A binder for this site has to cover exposed hydrocarbon without stranding the charges beside it. The target, a RelE/ParE family toxin from a type II toxin-antitoxin system of Aeromonas, presents a helix on which phenylalanines and a leucine lie next to glutamates. The binder is a helical miniprotein of 70 residues. All structures and binding effects described here are computed, and none has been measured.

Target sequence: MNSFSLGWEDAALDDRGAIYEFLVEFNLEAAERTDRLIEEAAESLMLQPHRHPACSDGNGRKMVLTKIPFILIYSVDTKMNCVRVMRVFHQAQKIPKLDH

Starting binder sequence: SELWGALQDLYFAIKEFKKNGKELSEEDEEEYRRLAEEFLEAEFSGEELSEEEIEEILSRLSRIANHINN

In silico complex, binder last:
Amino acid sequence: MNSFSLGWEDAALDDRGAIYEFLVEFNLEAAERTDRLIEEAAESLMLQPHRHPACSDGNGRKMVLTKIPFILIYSVDTKMNCVRVMRVFHQAQKIPKLDH
Amino acid sequence: SELWGALQDLYFAIKEFKKNGKELSEEDEEEYRRLAEEFLEAEFSGEELSEEEIEEILSRLSRIANHINN
């Protein structure tokens, strides 16, 4: 019943921007839909931010999106009653692996 | 899949390459665009690419990446 406020760290906003810029080059509708789904996923954290598992390194929590292949890394600040999205990653983003 | 990360990262690597006054060949430009469009069409249509298709695309992307990372 307690709603958390939602914030975005600069790195997460940069991640969203990069995703949008890449996609808009090829498909405006896909770019807009993807960014909307990222926003909606983050907003869902405001009601039940502890529903998703902690990251294995102990640094934040991980929400796996189901409609698009992205992951939100976020933290919950219970003192400030705030959820902060720290990063937005594609499930497997590895340009060095292209060398294989 | 690995393809999204590979395509996104290479997009920005190519952009930086061009910003530094360098040029990718016309063939590499067209191949990158075609591979990106093919993948994104499959991704947003919900169709999965086979493991063989994914590896082939990654191999082609790696060749382009080598042209800008050398």

The binder's first helix lies along the target's A18, E21, F22 and E25, with its W4 also reaching L23, F70 and H90. Its second helix surrounds the target's F26 and continues toward A30 and P69. Mutations always refer to the binder, and each mutant is built on the best design so far and compared with it.

Where Y11N+A36D+F44M is introduced, predicted affinity falls sharply. The binder's Y11 lies across the target's E21, F22 and E25, A36 against F26, and F44 against L23 and A30. The mutant has no reliable placement, so its contacts are unknown. Asparagine offers far less surface than tyrosine, and aspartate brings a charge to an aromatic face; either could be costly.

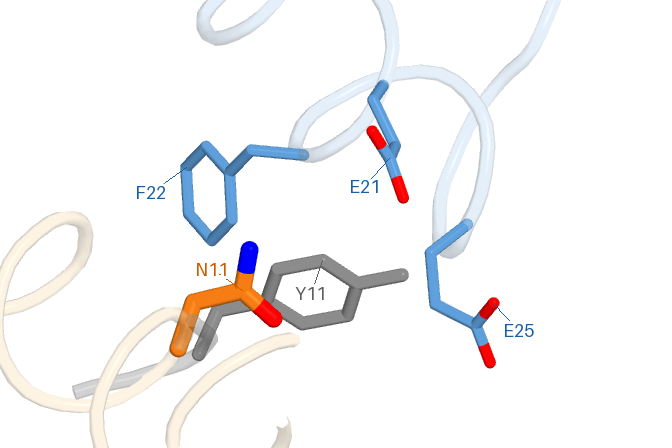
Y11N laid onto the earlier design's pose near E21, F22 and E25, with the old side chain gray, the new one orange and target residues blue. Here and below, any dashes link polar atoms that lie close in one sampled model; the text follows the consensus of the predictions, so the two can differ.

What L7F+F12Q+K15F does to predicted binding is weaken it greatly, leaving the binding geometry uncertain. In the parent, L7 touches the target's F22, F12 covers A18 and E21, and K15 forms a salt bridge with E21. Removing both a ring and a positive charge from around that glutamate plausibly loosens the first helix.

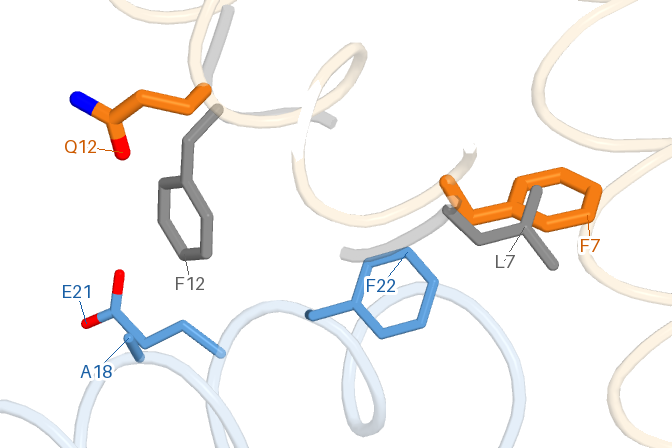
F12Q and L7F with the target's A18, E21 and F22.

In comparison to the best design so far, the binder carrying E2Y+Y11D+Y32M shows a large loss of predicted affinity. No dependable complex emerges. E2 only grazes the target's A92 and K94, whereas Y32 rests on F26. An aspartate at position 11 would sit between the target's E21 and E25, where like charges should repel.

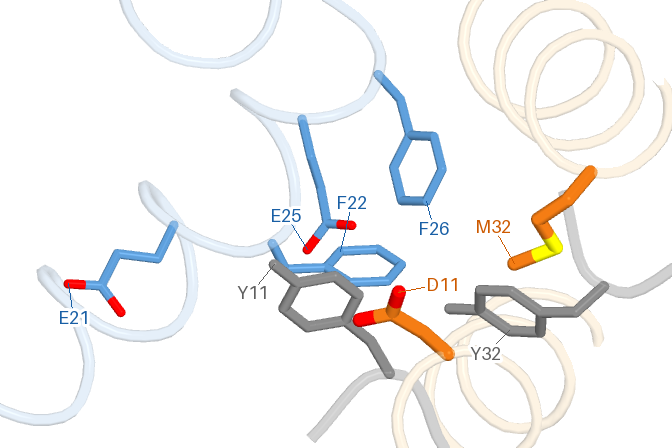
Y11D and Y32M with the target's E21, F22, E25 and F26.

With F12L+R33I+L61Y, computed affinity drops steeply, and the binder finds no settled position. L61 has no steady contact to lose. Leucine at 12 offers the target's A18 and E21 less surface than phenylalanine does, and isoleucine cannot reproduce the salt bridge from the binder's R33 to E25. Their separate costs are unknown.

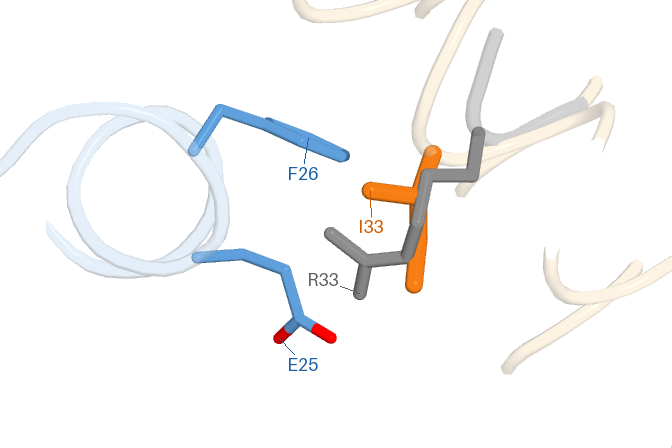
R33I with the target's E25 and F26.

The effect of S1D+R33P+F44L is to weaken predicted binding. D1 lacks the backbone hydrogen bond that S1 makes to the target's H90. P33 gives up the E25 salt bridge and hardly reaches F26, and proline also tends to disrupt helices. L44 keeps A30 but loses L23, while the binder's E43 leaves P69. The complex still forms in the model, so the E25 bridge is apparently not indispensable for docking.

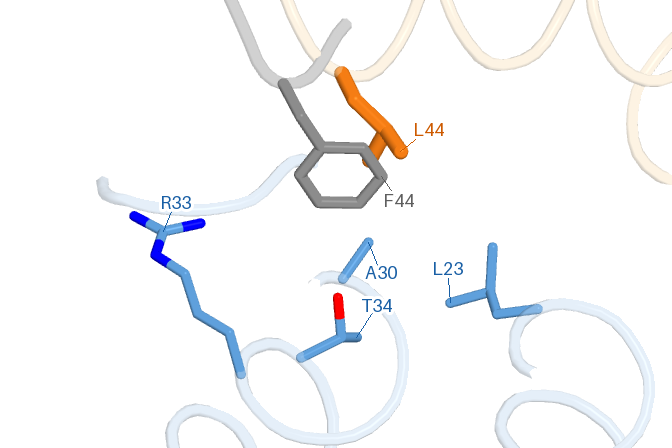
F44L with the target's L23, A30, R33 and T34.

Against the best design so far, W4Y+L40I+E43D shows a gain in predicted affinity. Y4 retains the target's F22, F70 and H90 but releases L23. I40 keeps F22, L23 and F26 and adds N27, and the shorter D43 exchanges contact with P69 for a hydrogen bond to H90. Elsewhere, the binder's Y11 now reaches F26 and its F44 reaches F70, suggesting a closer overall fit. All three mutations are carried forward, with the credit shared.

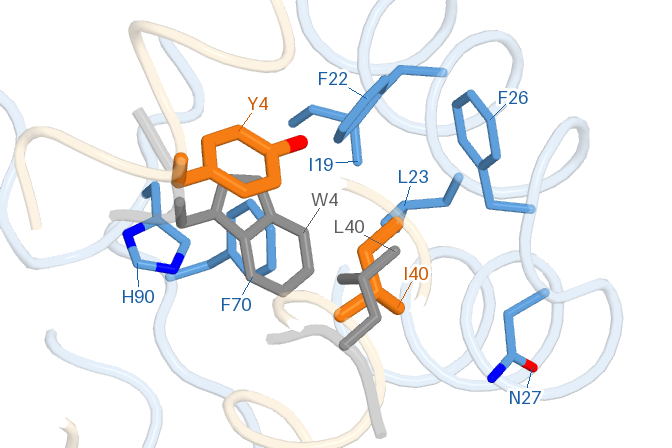
W4Y and L40I among the target's F22, L23, F26, N27, F70 and H90.

Where Y4H+Y11E+A36W is made, expected affinity plunges, and no arrangement can be trusted. Histidine offers a smaller, more polar ring to the target's F22, F70 and H90. Glutamate at 11 would face two other glutamates, and tryptophan may not fit where alanine meets F26.

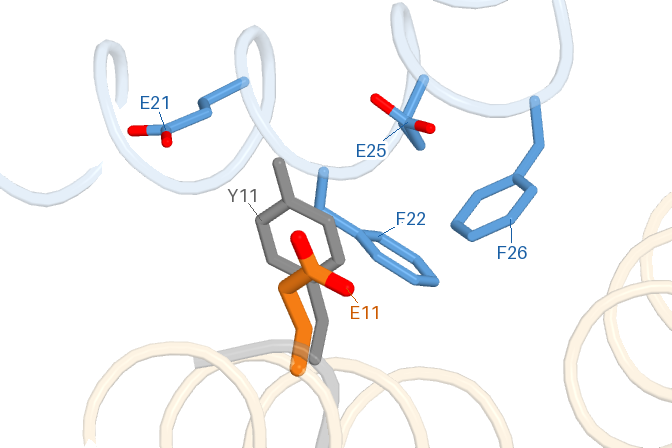
Y11E laid onto the earlier design's pose beside the target's E21, F22, E25 and F26.

What Y11F+Y32F+F44Q does to predicted binding is strengthen it. F11 and F32 keep the contacts of the tyrosines they replace, so the hydroxyls seem dispensable. Q44 gives up the target's L23, I68, P69 and F70, stays against A30, and forms hydrogen bonds with the target's R33 and T34. An amide may suit this border between nonpolar and polar surface, although its contribution is not isolated. This mutant becomes the best design so far.

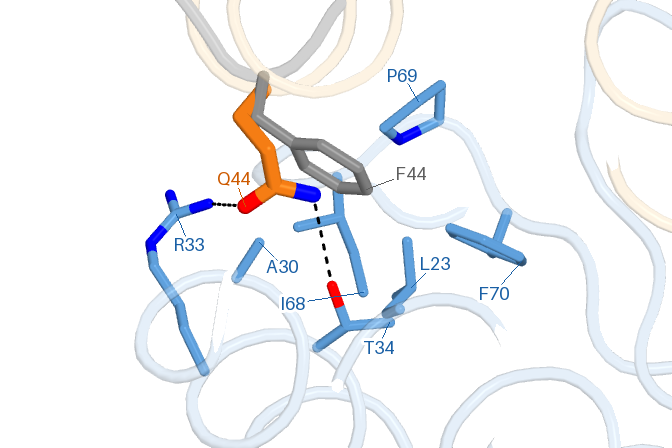
F44Q with the target's L23, A30, R33, T34, I68, P69 and F70.

The binder carrying L7Y+L49Y+R60K shows a gain in computed affinity, and these mutations are kept too. Y7 meets the target's F22, as leucine did, and positions 49 and 60 make no lasting contact before or after. A ring may cover F22 better, but the contacts do not explain the gain. The result also suggests that ring size at position 7 was not the trouble in the earlier L7F mutant.

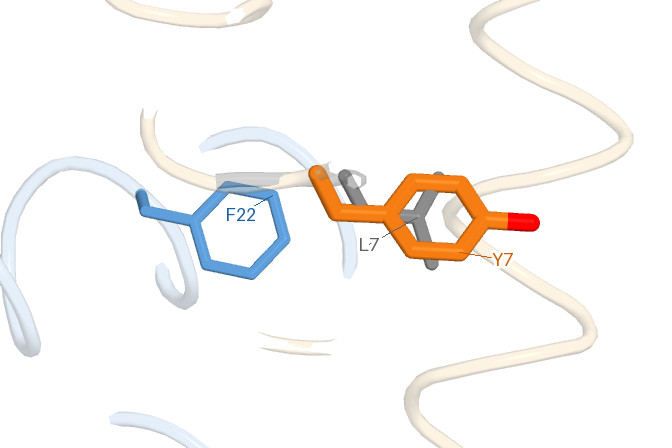
L7Y with the target's F22.

Once Y4L+R33K+I40L is introduced, predicted affinity falls a long way. The binder shifts on the target. L4 touches the same residues as Y4, but L40 loses F22, and K33 keeps F26 while losing both the salt bridge to E25 and the hydrogen bond to its backbone. The binder's Q8 also leaves A18, and D43 leaves H90. Lysine preserves charge but lacks arginine's reach and its spread of hydrogen bond donors, which may matter here.

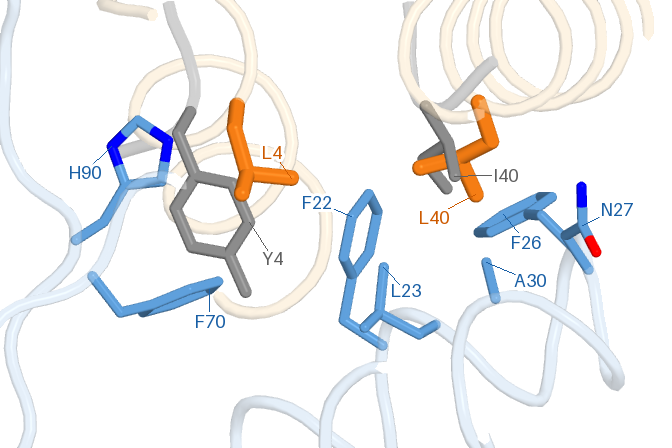
Y4L and I40L among the target's F22, L23, F26, N27, F70 and H90.

F11I+F12V+E55N is predicted to weaken binding severely, and the complex is left unresolved. E55 has no regular partner on the target. The other mutations replace the rings covering the target's A18, E21, F22, E25 and F26 with smaller, beta-branched side chains. Both remain hydrophobic, which suggests that size and shape count as well.

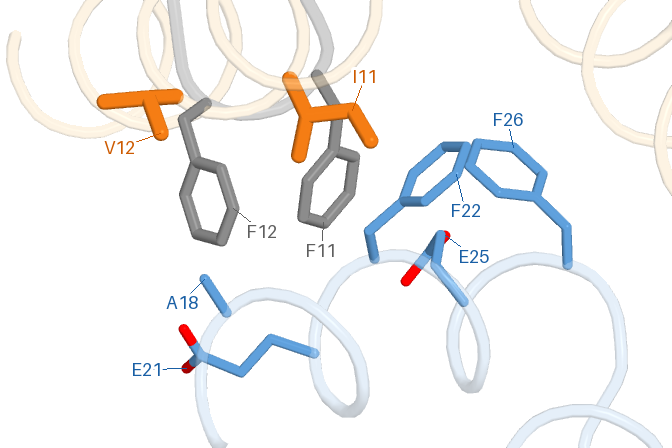
F11I and F12V laid onto the earlier design's pose near the target's A18, E21, F22, E25 and F26.

In comparison to the best design so far, E2D+F11Y+E51Y shows essentially no change in predicted affinity. Y11 covers the target's E21, F22, E25 and F26 just as F11 does, while D2 brushes H90 and Y51 skims I95 and P96. Position 11 appears to accept either ring. With no clear gain, the mutations are not retained.

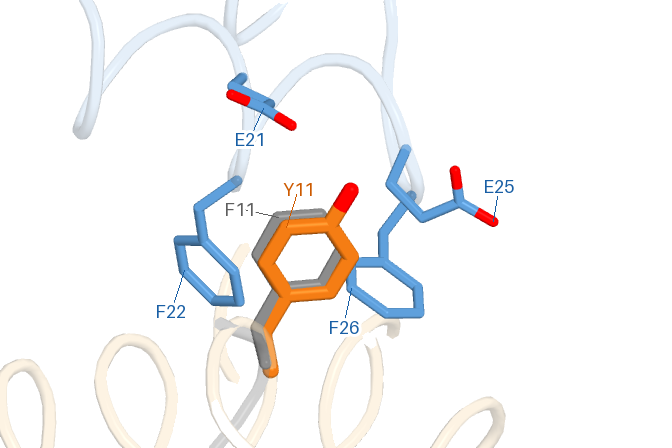
F11Y with the target's E21, F22, E25 and F26.

Where E2S+I40Y+I54N is made, modelled affinity declines sharply, with no credible docking. E2 and I54 have little or no contact with the target, but I40 nestles among F22, L23, F26 and N27. Tyrosine is probably too large for that space. Asparagine at 54 might also disturb the binder's own third helix.

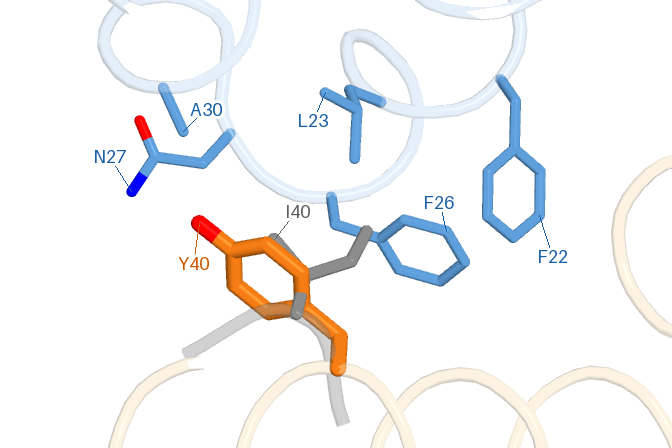
I40Y with the target's F22, L23, F26, N27 and A30.

What F12Q+I40E+I54M does to predicted binding is weaken it drastically. Again the binder's position is undetermined. Glutamate at 40 would bury a charge against the target's F22, L23 and F26, shedding water without finding a counterion. Glutamine at 12 also removes the ring from A18 and E21, so the loss may have more than one source.

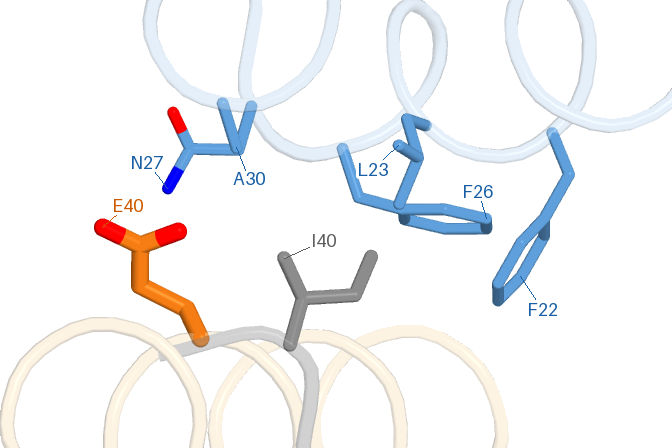
I40E laid onto the earlier design's pose among the target's F22, L23, F26, N27 and A30.

The binder carrying Y7H+F11T+R33K shows a large loss of expected affinity and cannot be placed with any certainty. Histidine presents a more polar ring to the target's F22, threonine is too short to span E21 through F26 as F11 does, and lysine may again fail to hold E25. Any of these could contribute.

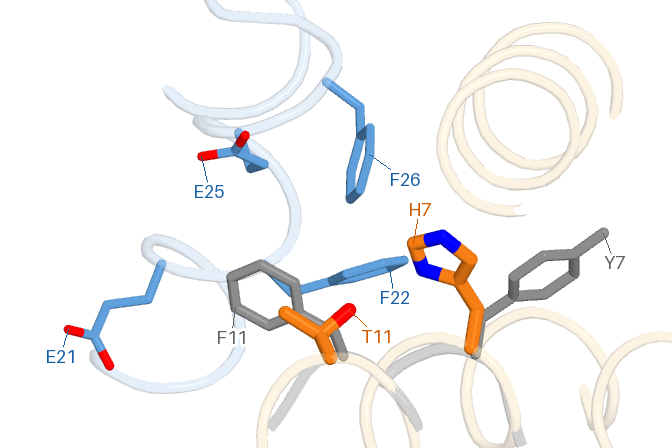
F11T and Y7H laid onto the earlier design's pose near the target's E21, F22, E25 and F26.

With Q8M+F11Y+I40L, predicted affinity drops markedly. M8 keeps the target's A18 and F22, and Y11 keeps the contacts of F11. However, L40 loses N27, and the binder's Q44 loses both A30 and its hydrogen bond to T34. Since F11Y was tolerated earlier, suspicion falls on the other two mutations. Isoleucine's branching may seat the second helix better than leucine's, although Q8M cannot be excluded.

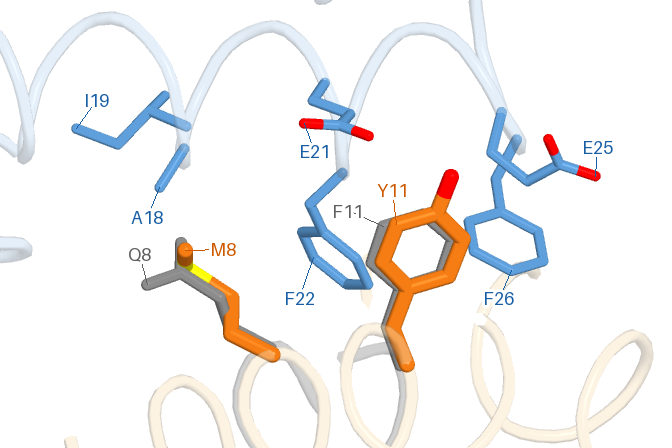
F11Y and Q8M with the target's A18, I19, E21, F22, E25 and F26.

The effect of E2L+F11L+Q44R is to weaken computed binding greatly, and no well-defined complex remains. E2 has no steady contact, but leucine at 11 takes the flat ring away from the target's F22 and F26. Arginine at 44 would put a positive charge next to the target's R33, where glutamine makes a hydrogen bond, and repulsion is plausible.

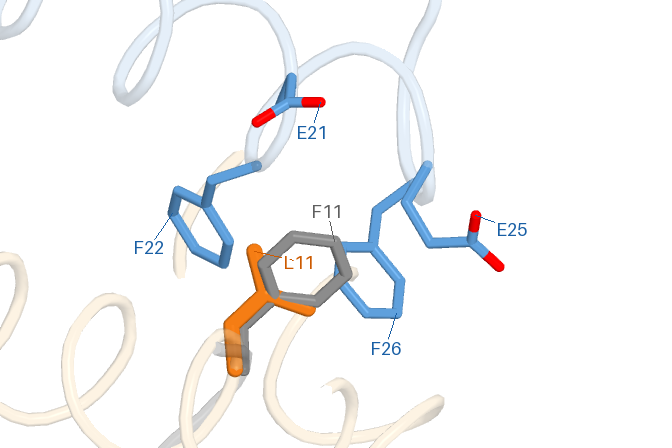
F11L laid onto the earlier design's pose beside the target's E21, F22, E25 and F26.

Relative to the best design so far, A36S+E51R+I54R shows a steep loss of predicted affinity. S36 only grazes the target's F26, and neither arginine finds a steady partner. The binder moves, losing the salt bridge from its R33 to E25, the contact of Q8 with A18 and the packing of D43 against H90. Serine may be too polar for F26, or the arginines may act indirectly through the binder's fold.

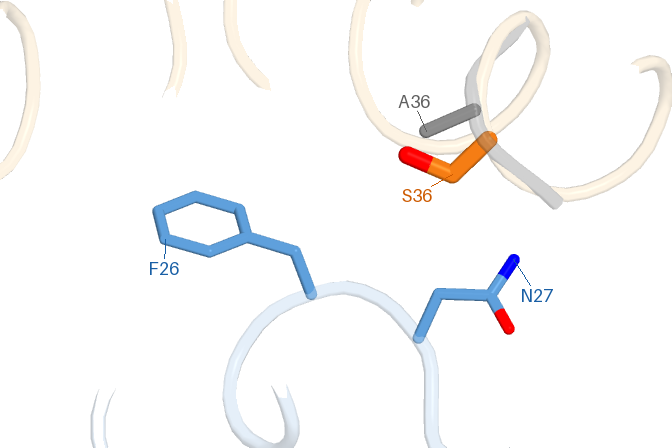
A36S beside the target's F26 and N27, with the old binder laid onto the new pose.

The best design overall carries W4Y+L7Y+Y11F+Y32F+L40I+E43D+F44Q+L49Y+R60K. It is predicted to bind far better than the starting design, and its interface is modelled with confidence.

Final binder sequence: SELYGAYQDLFFAIKEFKKNGKELSEEDEEEFRRLAEEFIEADQSGEEYSEEEIEEILSKLSRIANHINN

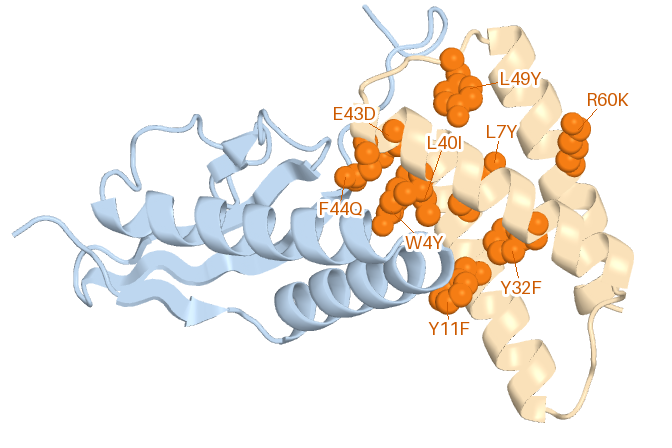
The whole final complex, with the target pale blue, the binder pale orange and the side chains that differ from the start as orange spheres.

For this target, the predictions favor close nonpolar cover of its F22 and F26, with polar partners around the edges. Because every mutant combines mutations, the preferences at single positions remain inferences. On the binder's first helix, they favor tyrosine at 4 against F22, F70 and H90, tyrosine at 7 against F22, phenylalanine or tyrosine at 11, and phenylalanine at 12 over A18 and E21. On the second helix, they favor phenylalanine at 32 and a small alanine at 36 against F26, with isoleucine at 40 among F22, L23, F26 and N27.

At the edges, the favored binder pairs K15 with the target's E21, R33 with E25 and D43 with H90, and uses Q44 to hydrogen bond to the target's R33 and T34. The predictions argue against nonaromatic residues at 11 and 12, against acidic or much bulkier side chains at 36 and 40, and against a positive charge at 44. They also discourage lysine for arginine at 33 and leucine for isoleucine at 40, where seemingly conservative exchanges accompany large losses in predicted binding.